# Designing a minibinder for an ImmA/IrrE metallo-endopeptidase

The starting design is a 77-residue minibinder with four helices, set against an ImmA/IrrE family metallo-endopeptidase from Desulfovibrionaceae. Nothing here is measured in a lab: every structure and outcome is a computed prediction.

Target: MHSCTPPQPTEKPKVEIENIALKIRNEFFQSDMPTSKKLAKMIERLNGKVLFLENTTRTESIEAENGKFTIFLPHGTSVVRDNFTIAHELGHYFLHLKDRVTGTCETISCNRGGSDRLEWEANWFAAELLMPKQEFGQKAKELQYNHEDLADYFGVSSAAARVRLKSLNLI

Starting design: RRRSRKEALERRERILRALSEKNGGIVEYADFLAEMDDDDDYDDDDDPFLMLPLAYAFFPDDEDAEEAFAQFLEQLQ

This is the structural model for those sequences.
């Protein structure tokens, strides 16, 4: 019996993963609406779903099968946090799951404990999807590098915007 | 104006519970978003237990993200 193949990192350079995320952003983020609604529309167009985990201690995850996917979110968080979680799991979908040969149901727990290349690739994808380097840099100048205003503009937490500023050497 | 963290979490849980009861235990994110006001969310910047996962999201893949995040925290005002 054929077994599921575990997901593998792409081993692509960070810049190549960022280019993939940017192409996907340009295809799917097309209207002036909150980021959460852009993501929900994108997932609907991709034939996916986002569901909340029923009263569980399980972390966020994605399951993919036959070109469809479901992202699972925890309860005790926020919409701006959900935006990042969804973007991260979309990273797994596009980079690690989308081209699987067989219809398999795979659960990837979001392991935010960090040195795992699989998770780094998903994080790089998420950061570029939500806060694309060039647009973020231009908006940062316009907003005088105020991370709270940047967070509001991009639909991320203030912490995420501050970390993005640092990671891009903009402050 | 954003709600306090406590108020926002309580509202989120009320919405999720109501949708769960309505839909037999399944809560779709799109239905949740339809119930949220534009200004009802909160920013979780103040929760130190949530900062470490963000560090892993943005720092280089060859580094100890915990050390990089600790250095980042030392630089916060």

The binder lies across two regions of the target. In one, binder V27 and Y29 pair their backbones with the target strand at F52 and V50, while R12 of helix 1 forms a salt bridge with target D82. In the other, F58 of helix 3 rests among target A127, M131 and V163, and helix 4 lies against target R162. An acidic binder loop runs between the regions.

Each step applies binder mutations to the best design so far and is compared with it.

## Step 1: G25A/M36I/F58L

What happens when G25A and M36I, at the interface's edge, accompany F58L in helix 3?

Result: Predicted affinity is about level, and the starting design stays.

Positions 25 and 36 hardly reach the target in either form. Leucine at 58 gives up target A127, M131, A160 and V163, keeps R164 and adds S167. The pose shifts and binder L54 takes over V163, which may compensate.

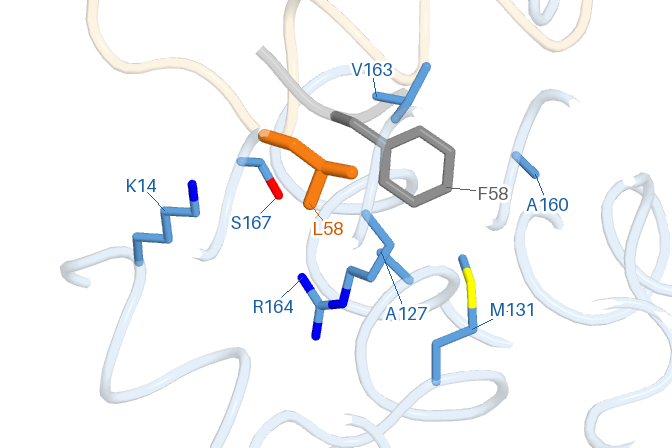
F58L near target A127, M131, V163 and R164, with the old side chain gray, the new one orange and target residues blue. These views use one predicted model apiece and draw its polar contacts as dashes; only those that persist from model to model count as bonds in the text.

## Step 2: L16I/D38P/P53A

How does the binder respond to L16I in helix 1, D38P in the acidic loop and P53A in helix 3?

Result: Predicted affinity rises, and all three mutations carry forward.

I16 meets target F52 and H75 just as leucine did, and the other two positions make little or no contact. Elsewhere, binder D47 gains a salt bridge to target R81, and L50 settles against target F84. Removing a proline may steady helix 3, though no single mutation can be credited.

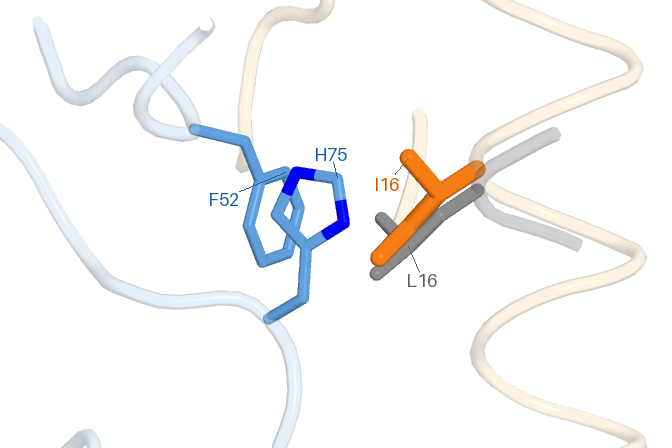
L16I beside target F52 and H75.

## Step 3: L33H/A53F/Q75I

What follows from L33H in helix 2, A53F in helix 3 and Q75I in helix 4?

Result: The predicted loss is large, and the set is dropped.

The complex cannot be modelled reliably, so contacts offer no explanation. Previously, L33 lay against target S36, Q75 brushed target R162 and K166, and A53 just reached target N123. Crowding by a ring at 53 is one possibility.

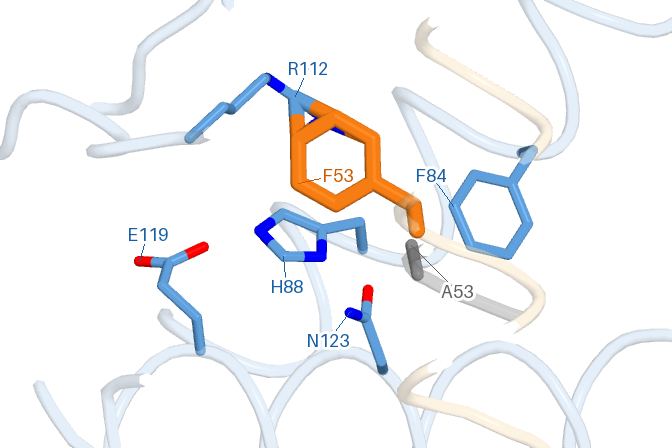
A53F with target F84, R112 and N123.

## Step 4: K22E/M36Y/F72V

What comes of a charge reversal in helix 1, K22E, together with M36Y in a loop and F72V in helix 4?

Result: Predicted affinity holds steady, so the step 2 design remains.

Position 22 has no lasting target contact either way. Y36 now rests on target V79, while V72 loses phenylalanine's contact with target V163. These changes may offset each other.

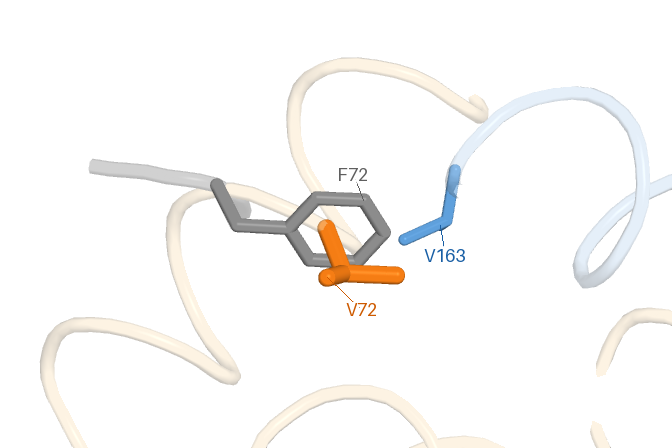
F72V near target V163, with the old binder laid onto the new pose.

## Step 5: D43N/D47V/Y56N

What does removing two loop charges, D43N and D47V, do alongside Y56N in helix 3?

Result: There is no clear predicted change, and none is kept.

N43 remains marginal, and V47 loses the salt bridge to target R81, which binder F49 now leans on. N56 leaves target G114 but keeps the backbone hydrogen bond to target W124. Neither the bridge nor the tyrosine ring appears essential here.

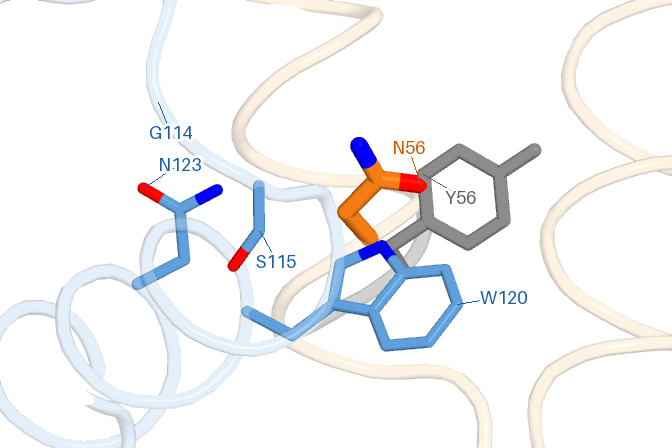
Y56N with target G114, S115, W120 and N123.

## Step 6: F32L/L54E/F58I

How does the design fare with F32L in helix 2 and L54E/F58I in helix 3?

Result: Predicted affinity falls, and the mutations are set aside.

L32 still touches target F52. E54 trades packing on target F84 and A160 for a salt bridge to R81 and a hydrogen bond to S157. Of phenylalanine's target partners, I58 keeps only V163. The new polar bonds probably fail to repay the lost hydrophobic cover.

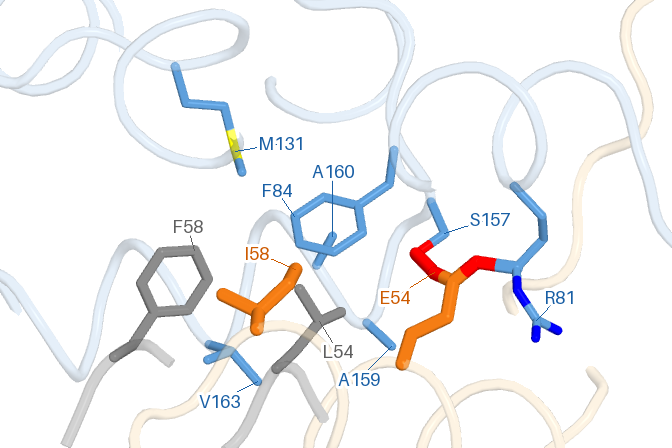
F58I and L54E near target R81, F84, M131 and V163, with the old binder laid onto the new pose.

## Step 7: R12M/D61F/L76A

What is the effect of R12M in helix 1, D61F in a loop and L76A in helix 4?

Result: This is a predicted loss, and it is not kept.

R12 bridged to target D82 and hydrogen-bonded to H75 and T77. Methionine can do neither and only grazes T77. A76 also draws back from target R162. F61 finds target W120 and W124, but that aromatic contact seems too little compensation.

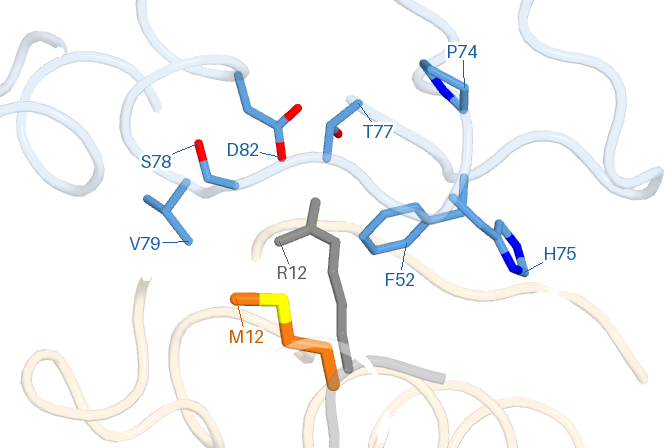
R12M with target H75, T77 and D82.

## Step 8: V27I/E28D/D45S

What about V27I and E28D along the target strand, with D45S in the acidic loop?

Result: Predicted affinity drops, leaving the step 2 design in place.

I27 keeps its backbone pairing with target F52, and D28 still lies on target L51. S45 even adds a hydrogen bond to target R81. The contacts do not explain the loss.

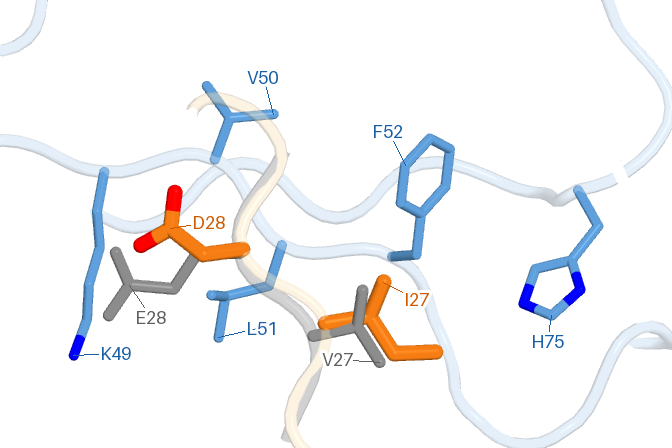
V27I and E28D beside target V50, L51 and F52.

## Step 9: F32E/D45P/L76W

How do F32E in helix 2, D45P in the acidic loop and L76W in helix 4 play out?

Result: Predicted affinity falls steeply, and the set is discarded.

No dependable binding arrangement emerges, so causes are conjecture. Glutamate puts a charge where F32 met target F52, proline restricts the loop near target S157 and A159, and tryptophan adds bulk where L76 met target R162.

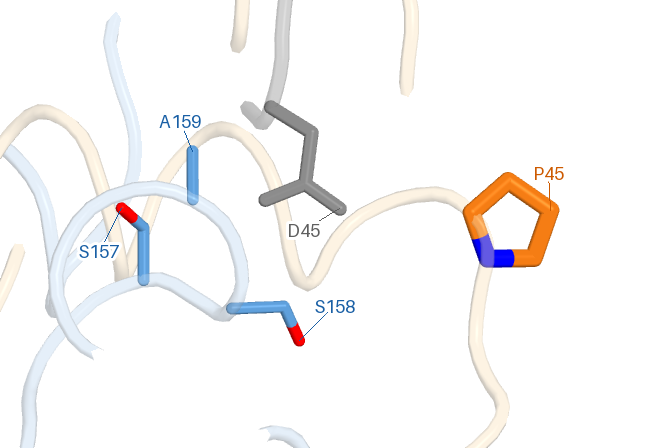
D45P near target S157, S158 and A159, with the variant laid onto the earlier design's pose.

## Step 10: Y29R/L50F/A53L

What happens with Y29R in helix 2 and two larger side chains, L50F and A53L, in helix 3?

Result: The outcome is a predicted loss, so nothing carries forward.

R29 keeps its pairing with target V50 and bridges to D82, but loses L73. F50 and L53 both lie on target F84. Meanwhile, binder R12 loses hydrogen bonds to target H75 and T77. A second arginine at D82 may disturb the first.

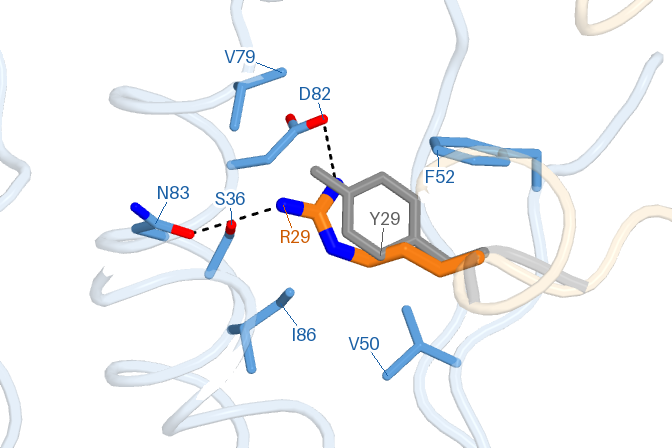
Y29R among target V50, F52, D82 and I86.

## Step 11: E28T/M51I/L76N

What do E28T at the strand, M51I in helix 3 and L76N in helix 4 bring?

Result: Predicted affinity rises, making this the best design so far.

T28 retains target L51, I51 keeps target A159 but releases V163, and N76 leaves target R162. The mutated residues thus add no target partners. Binder L54, however, now reaches target A127 and M131, so helix 3 may sit more favorably.

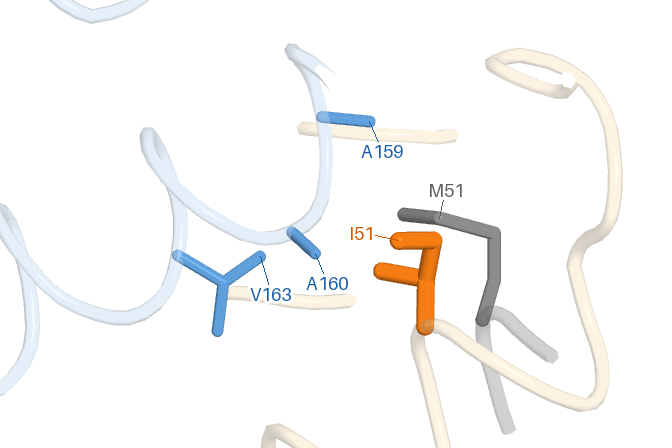
M51I beside target A159, A160 and V163.

## Step 12: D45S/F72V/Q75E

How does D45S in the acidic loop combine with F72V and Q75E in helix 4?

Result: This is a predicted gain, and all three mutations are kept.

S45 hydrogen-bonds to target S158 and the A159 backbone. V72 nestles among target A159, R162, V163 and K166, where phenylalanine now reached only A159. E75 forms salt bridges to R162 and K166, an acid matching a basic patch.

D45S and F72V brought no predicted gain in steps 8 and 4. That suggests a role for E75 or for the changed context, but neither is isolated.

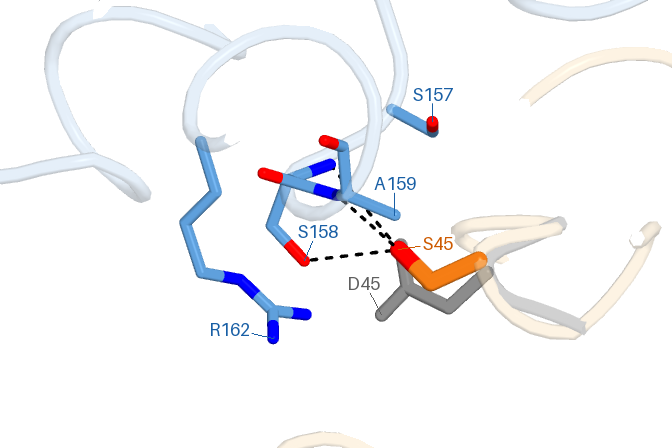
D45S with target S157, S158, A159 and R162.

## Step 13: Y29W/A68I/N76L

What results from Y29W in helix 2, with A68I and N76L in helix 4?

Result: Predicted affinity falls, and the step 12 design stays.

W29 extends to target S36, L39 and A40, and I68 meets target K166. L76 replaces the hydrogen bond that N76 had by now formed to target R162 with packing. Binder D44 and S45 lose hydrogen bonds to target S78 and S158, so the extra bulk may unsettle the loop.

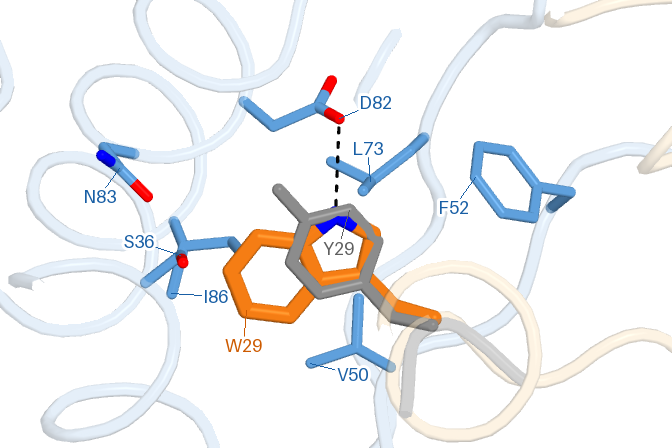
Y29W among target S36, V50, F52 and D82.

## Step 14: Q71D/V72L/N76M

What happens when Q71D, V72L and N76M reshape helix 4 together?

Result: The trio gives a predicted loss and is dropped.

D71 turns a hydrogen bond with target K166 into a salt bridge. L72 loses target A159, however, and M76 cannot reproduce asparagine's hydrogen bond to target R162. A poorer fit may outweigh the added charge pair.

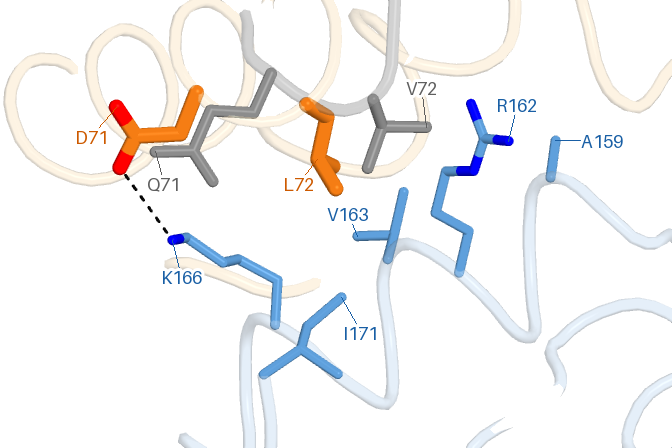
V72L and Q71D with target A159, R162, V163 and K166.

## Step 15: I51T/F58A/N76Q

Where do I51T and F58A in helix 3, with N76Q in helix 4, lead?

Result: They lead to a large predicted loss and are not kept.

T51 still touches target A159, while Q76 loses the bond to target R162. A58 keeps target S167 but abandons A127, M131 and R164. Uncovering this largely hydrophobic patch is a plausible cause.

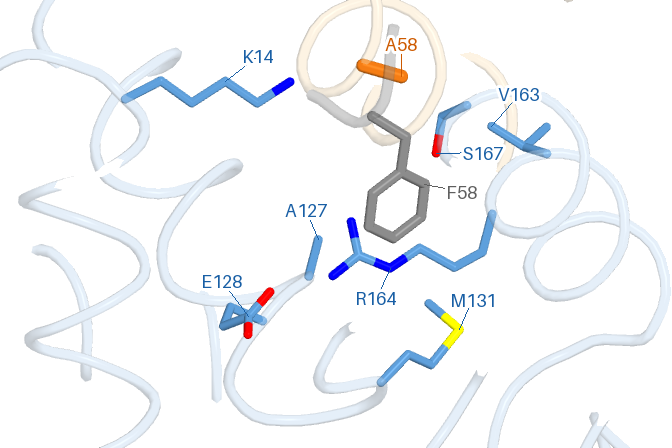
F58A with target A127, M131, R164 and S167.

## Step 16: R12Y/D44A/F59T

How does R12Y in helix 1 fare with the loop mutations D44A and F59T?

Result: Predicted affinity drops sharply, and the step 12 design remains.

The model gives no trustworthy placement to inspect. Chemically, tyrosine cannot replace the salt bridge to target D82, alanine lacks D44's means of bonding to target S78, and threonine is smaller than the ring that lay on target K166 and S167.

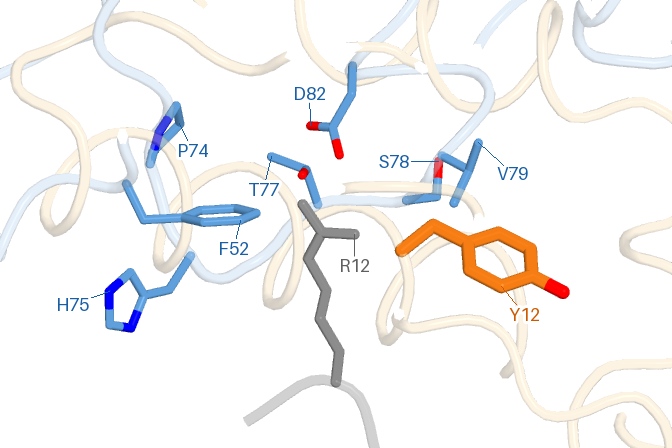
R12Y near target H75, T77 and D82, with the variant laid onto the earlier design's pose.

## Step 17: R12K/F58V/P60A

What follows from R12K in helix 1, F58V in helix 3 and P60A just beyond it?

Result: The predicted loss is large, and the set is discarded.

K12 preserves the bridge to target D82 but loses the hydrogen bond to the H75 backbone. V58 and binder L54 both lose target A127 and M131, while A60 picks up target W120 and W124. Either the exposed patch or lysine's sparser hydrogen bonding could be responsible.

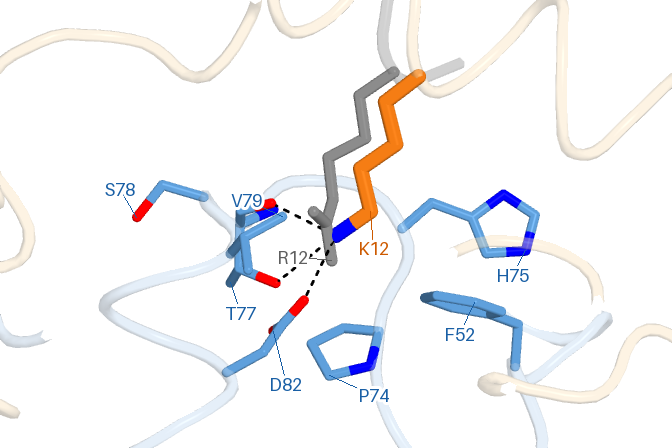
R12K with target F52, H75, T77 and D82.

## What this target wants

The best design overall comes from step 12 and carries L16I/E28T/D38P/D45S/M51I/P53A/F72V/Q75E/L76N. Its predicted affinity is far above the start's, and its interface is modelled with confidence.

Final design: RRRSRKEALERRERIIRALSEKNGGIVTYADFLAEMDPDDDYDDSDDPFLILALAYAFFPDDEDAEEAFAQVLEENQ

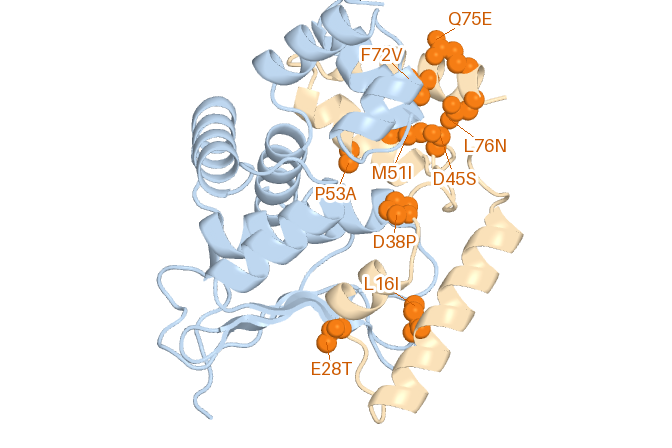
The final complex, with the target pale blue, the binder pale orange and side chains that differ from the start as orange spheres.

Because mutations always came in groups, these preferences are inferences. Around the target strand, the predictions favor backbone pairing through binder 27 and 29, tyrosine at 29, and hydrophobic side chains at 16 and 32 against target F52. They favor arginine at binder 12, which reaches both target D82 and the H75–T77 loop.

At target A127 and M131, they favor hydrophobic cover from binder L54 and a large nonpolar residue at 58, where phenylalanine persists and leucine appears tolerated. Near target S158 to K166, they favor the combination of binder S45, a compact V72, an acidic E75 and a polar N76.

The predictions disfavor sets that replace binder R12 or Y29, put alanine, valine or isoleucine at 58, place a charge at 32 or 54, or enlarge A53. Added contacts alone are a poor guide, since several designs gain them while predicted affinity falls.